The binder covers a mostly helical surface of shikimate kinase from Helicobacter sp. 15-1451, where exposed hydrophobic side chains lie among charged ones and a few loops run alongside. It is a nanobody of 124 residues, numbered sequentially along the chain rather than by an antibody scheme. Nothing here has been assayed: all structures and effects on binding are predictions.

Target sequence: MVNISIKFLRKKMDSGSFCSKQNLILVGFMGSGKTTVGRLLAQERGLFLLDTDMLIESKVGYQIAQIFARFGEPYFRNLEKELFQWLKTSVRGAVVATGGGLPIHCENINQAGKVFYLQMEFEQILQRLSQDECDKRPLFQDIERTRILFQARIPIYEACADAMIDASLDSADIVQQILEIVD

Starting binder: EVQLVESGGGLVQPGGSLRLSCAASGRTISTYDMGWYRQAPGKGRELVAGIFGKKGATGYADSVKGRFTISRDNAKNTLYLQMNSLRPEDTAVYYCAFSSGDFAYVTDDELYYWGQGTLVTVSS

Computed backbone of the complex, before any changes:
């Protein structure tokens, strides 16, 4: 579905430059703004945004938590690997917002495009989420567990990233940082 | 059926060391999020050390950082907790836990697999 849309746009947008462009891949912990930044970045470049969790939800017909509960983690991880393989082999010139666990469970993310780590301090994530998100997100019901998970994931995001982005800034400034690296 | 069996607890003096083991069966643990939790009398369970995903990145509660080391032996399908420089406040029942999913998406404790626990007592 998404691959077909990219092919249609590719014919209309640019001959040489679009054909040679990598995907722009955003990684980072939950609450780092990957989807918001991805949407703005895609708008600036005239590209489609692919959200890996939304693609999986659309494919299965359930929310991610329901997929885990109904079908188990091996099932979800197989979907994630299939999606990532498709990104590597068939998708070009898209902005990709990844689920927080995709870099944890998939190898060689940068084979699918240029990887940007949206870095935030854990306390900044908590502040951004405190009013609307923490009460609604089971992950933030146990803050100390979440802090341990966050700290453990930092080296993984750093290792797969081609560039580090200060995600504590406004979304427009974050996009500008990314554009300065890409251009 | 997934089973987790903890061992290695006991009575130890302050400053001493213990090594906890968690033997897993029914599933290969090498790709999952796992952790050691502890529960002191009258308190809730708390995660003290985690090992995450196939890449095996580790994280620690501030209260144990530098003293405890989590590790995983994939060939033995076993999780370990090396506890050094033990203090009386480390006294607790220690549980091995295995998430049925990624911690970022599945945080309901009912979806975790838990061992029976092993008692660690740190006392003079």
């Amino acid at each position: 579905m998404v691959n077909i849309s990219i092919k249609f746009l590719r014919k209309k947008m640019d001959s040489g430059s679009f054909c040679s462009k990598q995907n722009l891949i955003l990684v980072g912990f939950m609450g780092s703004g990957k989807t918001t930044v991805g949407r703005l970045l895609a708008q600036e470049r005239g590209l489609f945004l692919l959200d890996t969790d939304m693609l999986i939800e659309s494919k299965v017909g359930y929310q991610i938590a329901q997929i885990f509960a109904r079908f188990g983690e091996p099932y979800f991880r197989n979907l994630e690997k299939e999606l990532f393989q498709w990104l590597k082999t068939s998708v070009r010139g898209a902005v990709v917002a990844t689920g927080g666990g995709l870099p944890i469970h998939c190898e060689n993310i940068n084979q699918a495009g240029k990887v940007f780590y949206l870095q935030m301090e854990f306390e900044q994530i908590l502040q951004r989420l405190s009013q609307d998100e923490c009460d609604k997100r089971p992950l933030f019901q146990d803050i100390e567990r979440t802090r341990i998970l966050f700290q453990a994931r930092i080296p993984i995001y750093e290792a797969c990233a081609d560039a580090m982005i200060d995600a504590s800034l406004d979304s427009a400034d974050i996009v500008q940082q990314i554009l300065e690296i890409v251009d | 059926e997934v089973q987790l069996v903890e061992s290695g607890g006991g009575l130890v003096q302050p400053g001493g060391s213990l090594r906890l083991s968690c033997a897993a069966s029914g599933r290969t643990i090498s790709t999952y999020d796992m952790g050691w939790y502890r529960q002191a009398p009258g308190k809730g369970r708390e995660l003290v050390a985690g090992i995450f995903g196939k890449k095996g990145a580790t994280g620690y509660a501030d209260s144990v950082k530098g003293r405890f080391t989590i590790s995983r032996d994939n060939a033995k399908n076993t999780l370990y907790l090396q506890m050094n420089s033990l203090r009386p406040e480390d006294t607790a029942v220690y549980y091995c836990a295995f998430s049925s999913g990624d911690f970022a998406y599945v945080t309901d404790d009912e979806l975790y697999y838990w061992g029976q626990g092993t008692l660690v007592t740190v006392s003079s």

At the outset, the binder's CDR2 lies against target residues I104, I148, L149, A152 and I156. Its CDR3 reaches across the target's F68, I64 and P138, with polar contacts to D53, E73, R77, R145 and R153. Each variant is built on the running best and compared with it, and substitutions always refer to the binder.

With G53->F, the binder is predicted to bind the target far less tightly. This CDR2 glycine only grazes the target's I104 and H105, and with phenylalanine there the complex cannot be placed reliably. The ring may have no room, or the loop may need backbone angles that only glycine adopts easily.

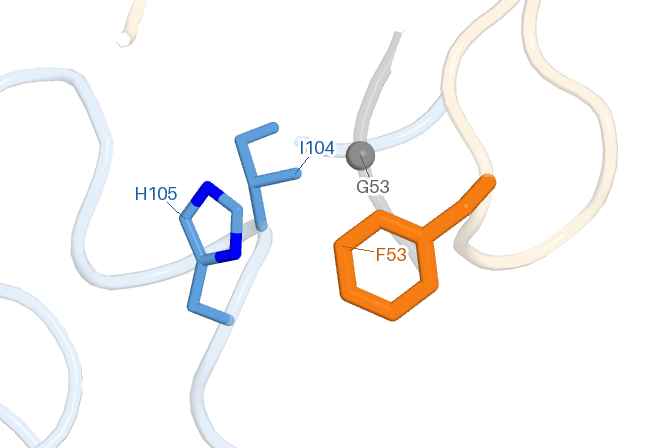
G53->F near target I104 and H105, with the old side chain gray, the new one orange and target residues blue. Each close-up shows one of several predicted models, with close polar atoms joined by dashes; the text counts only contacts that most of the models share.

Relative to the running best, D33->N together with G53->N makes the predicted interaction far weaker. Binder D33, in CDR1, has no lasting target contact to lose, yet no reliable pose emerges. A need for glycine at 53 would fit both replacements there, though D33->N could also contribute.

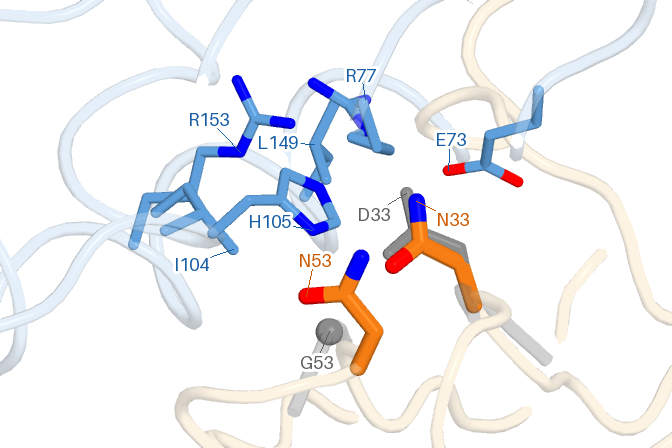
G53->N and D33->N laid onto the earlier pose, with target E73, R77, I104, H105, L149 and R153.

Against the target, the G101->D variant is expected to perform far worse than the running best. This CDR3 glycine skims the target's F68 and E73, and the variant has no dependable pose. Adding a side chain may crowd the loop, and a carboxylate near target E73 could add repulsion.

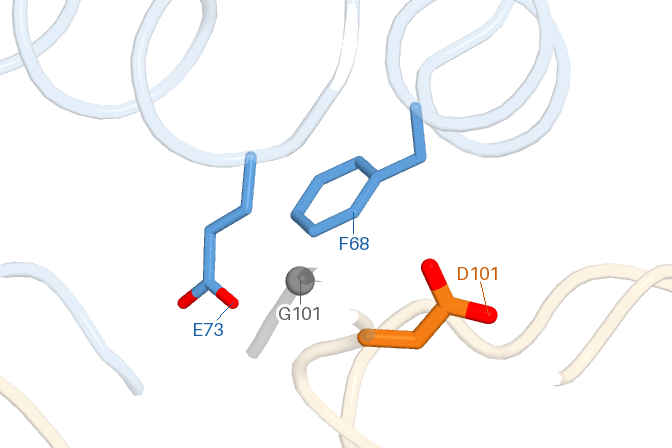
G101->D beside target F68 and E73.

Swapped into the running best, D102->Q and A104->L severely impair predicted binding. Binder D102 forms salt bridges with the target's R77 and R153 and rests on F68, while binder A104 lightly touches target M30, L139, L149 and R153. The variant's placement is uncertain. Neutral glutamine cannot form salt bridges and leucine may be too bulky, but the two effects cannot be separated.

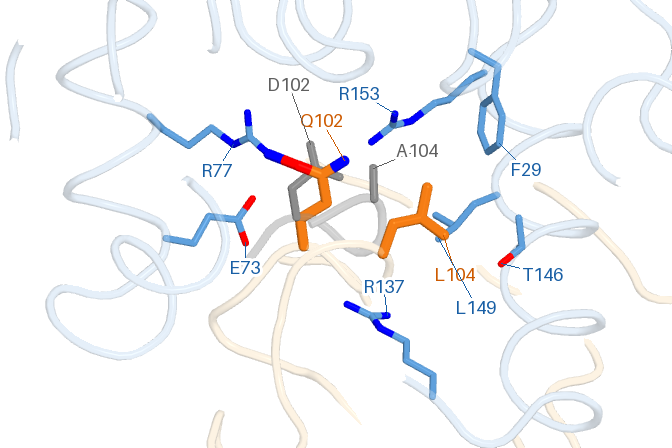
D102->Q and A104->L among target F29, E73, R77, R137, T146, L149 and R153.

The short version for G101->F with Y105->I: likely much worse binding, by prediction. Binder Y105 hydrogen-bonds to the target's D53 and lies against I64 and F68, using both its hydroxyl and its ring. Isoleucine has neither, and position 101 again loses its glycine. No trustworthy pose results, and either substitution could be responsible.

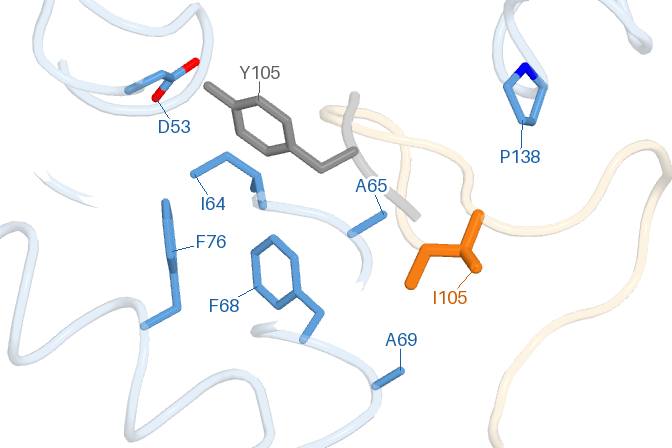
Y105->I laid onto the earlier pose, with target D53, I64, A65, F68, A69, F76 and P138.

If K54->P is introduced, the computed verdict for binding is improvement. The CDR2 lysine only brushes target E107, whereas proline sits against target H105. That packing, perhaps with a stiffer loop, seems to outweigh two drawbacks: binder Y32 loses contact with target E73, and binder D102 comes close to that same negative charge. This variant becomes the running best.

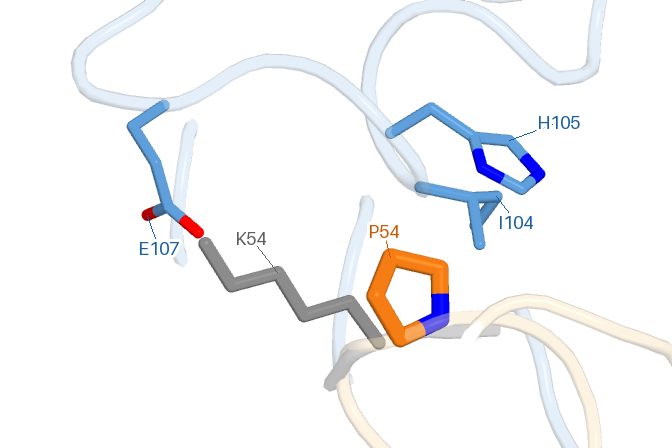
K54->P beside target I104, H105 and E107.

With T58->Y, the binder appears in the prediction to bind about as tightly. Threonine and tyrosine alike make only glancing contact with target A152, so the ring apparently finds nothing more to grip. The substitution is not kept.

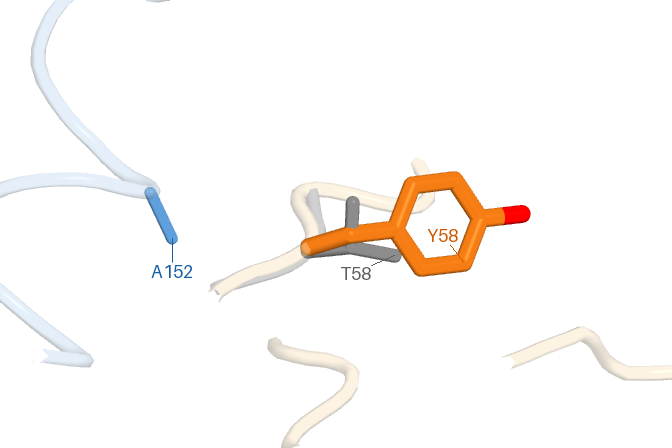
T58->Y near target A152.

Relative to the running best, Y32->K with G59->T makes the modelled interaction much weaker. Binder Y32 now rests on target P74, and binder G59 just reaches target I148 and A152. The variant yields no reliable pose. Losing an aromatic contact could explain this, as could fitting a branched side chain where there was none.

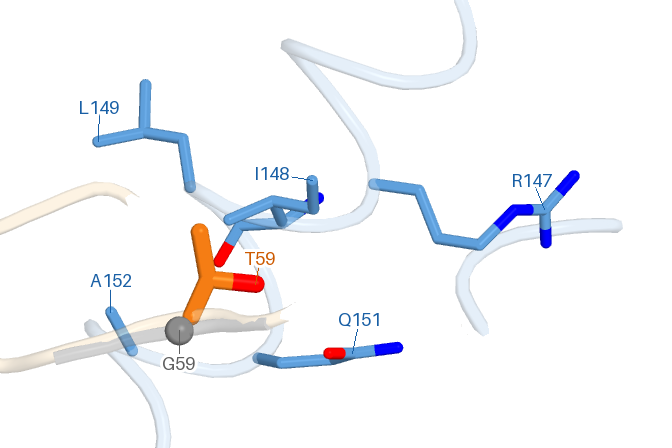
G59->T laid onto the earlier pose, with target R147, I148, L149, Q151 and A152.

Against the target, the A57->L variant is predicted to perform far worse than the running best. Leucine touches the same target residues as alanine, A152 and I156, but binder K55 loses a hydrogen bond to the backbone of target C106. The larger side chain may nudge CDR2 out of position, so a hydrophobic patch does not always reward more bulk.

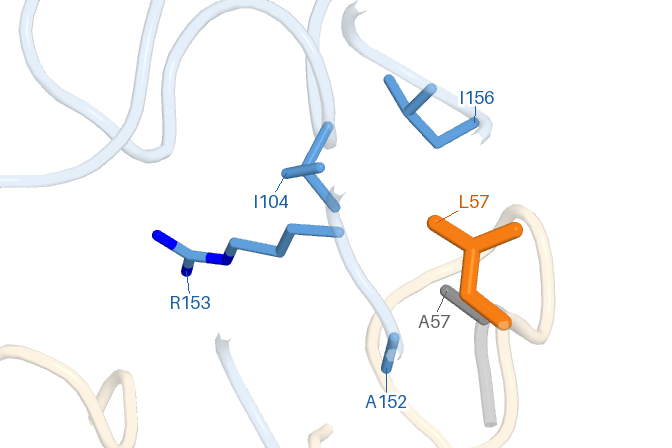
A57->L among target I104, A152, R153 and I156.

Swapped into the running best, G101->K and Y105->I sharply impair computed binding. The lysine gains contact with target F68 and a backbone hydrogen bond to target E73. Isoleucine keeps F68 but gives up the target's D53 and I64, and binder D102 loses its contact with F68. The gains evidently fall short, although neither substitution can be blamed alone.

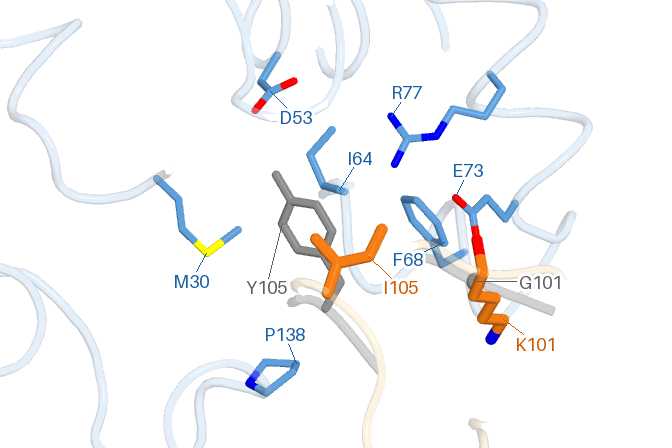
Y105->I and G101->K with target M30, D53, I64, F68, E73, R77 and P138.

The short version for G56->D with S100->R: better binding is expected. Binder position 56 has no stable target contact before or after. Arginine at 100 keeps the serine's light touch on target E73 and adds one on A69, while binder A104 settles against target L139. A positive charge near E73 may help, but no salt bridge appears, and the contacts do not say which substitution matters. Both join P54 in the running best.

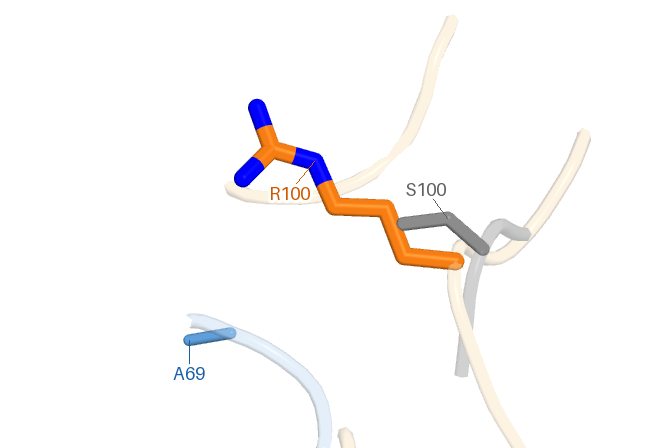
S100->R near target A69.

If P54->K and Y112->H are introduced, the predicted verdict is impairment. Restoring lysine gives up the packing on target H105 and puts a positive charge near target K81. The shorter histidine loses the tyrosine's hydrogen bond to target R145, and new packing of binder D102 on target R77 does not compensate. The result agrees with the earlier preference for proline, leaving histidine's share uncertain.

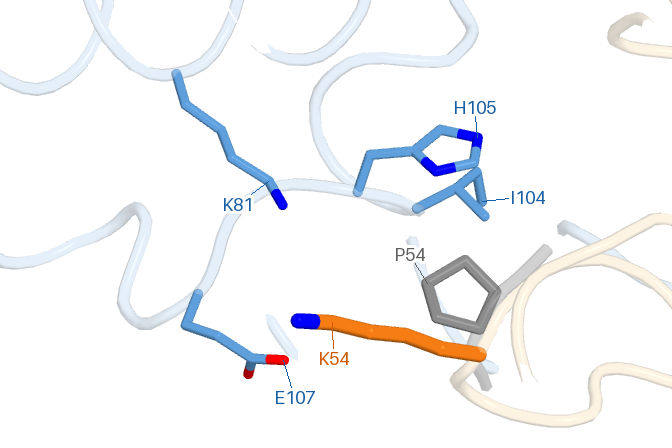
P54->K with target K81, I104, H105 and E107.

With F103->W, the binder is modelled to bind about as tightly. Either aromatic residue lies against target R145 and hydrogen-bonds to it through the backbone. Binder K55 gains a salt bridge with target E107 while binder A104 loses contact with target L139, possibly an even trade. Phenylalanine stays.

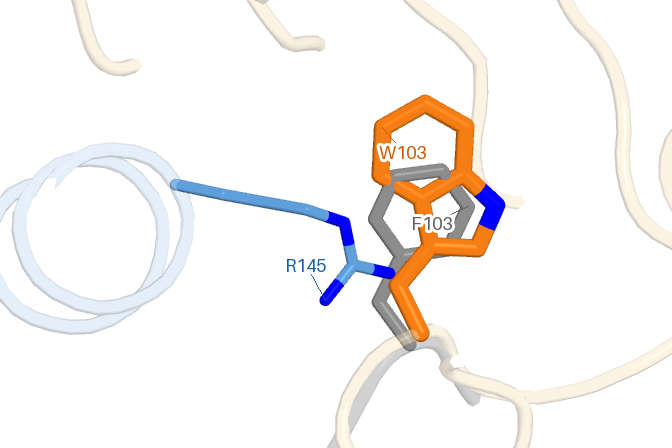
F103->W against target R145.

Relative to the running best, Y105->E makes the predicted interaction far weaker. Glutamate still touches target F68 but loses the hydrogen bond to D53 and the packing on I64. These are the same losses seen with isoleucine, now from a lone substitution, which suggests that tyrosine's reach and hydroxyl matter. A carboxylate is also a poor partner for the target's acidic D53.

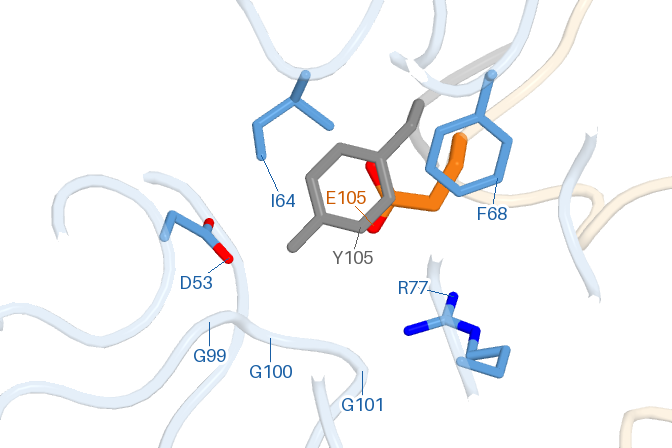
Y105->E with target D53, I64, F68, R77, G99, G100 and G101.

Against the target, the D102->E variant is expected to perform worse than the running best. Glutamate keeps the contact with target F68 and the salt bridges to R77 and R153, and adds a backbone hydrogen bond to target E73. However, its charge lies close to E73, and binder A104 slips off target L139. The charge seems to suit this site, but the extra methylene may shift the loop.

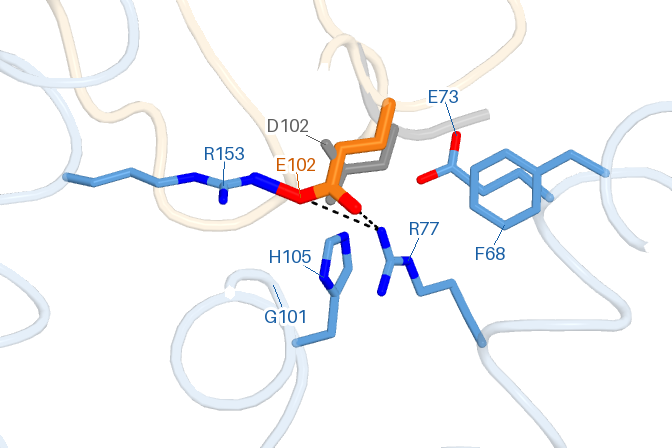
D102->E among target F68, E73, R77, G101, H105 and R153.

The best design overall carries K54->P, G56->D and S100->R. It is predicted to bind far better than the starting design, with moderate confidence in the modelled interface.

Final binder: EVQLVESGGGLVQPGGSLRLSCAASGRTISTYDMGWYRQAPGKGRELVAGIFGPKDATGYADSVKGRFTISRDNAKNTLYLQMNSLRPEDTAVYYCAFSRGDFAYVTDDELYYWGQGTLVTVSS

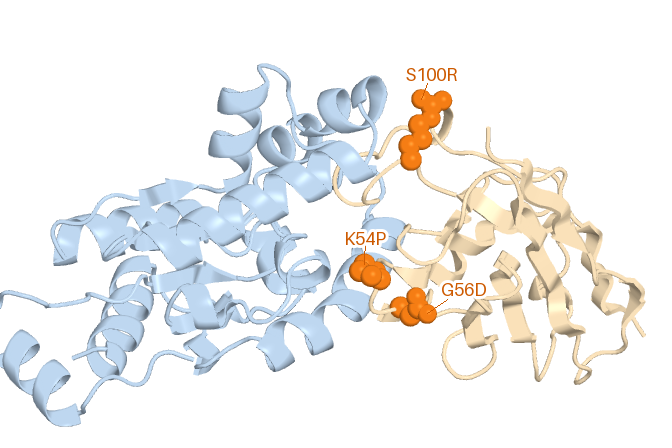
The whole final complex, with the target pale blue, the binder pale orange and side chains that differ from the start as orange spheres.

In CDR3, the predictions favor a short acidic side chain at 102 for the target's R77 and R153, and tyrosine at 105 to span the target's D53, I64 and F68. Position 103 accepts either phenylalanine or tryptophan against target R145, which also hydrogen-bonds to binder Y112. In CDR2, they favor proline at 54 against target H105 and a small residue at 57 against target A152 and I156. Binder L47, F52, K55, V106 and T107 supply further packing, though they were never varied. The D56 and R100 pair is favored without a clear contact explanation.

The predictions argue against replacing the binder's glycines at 53 and 101, enlarging 57, lengthening 102 or giving up the tyrosine at 105. Changes at 32, 33, 59, 104 and 112 fared poorly only in pairs, so the caution there is less firm.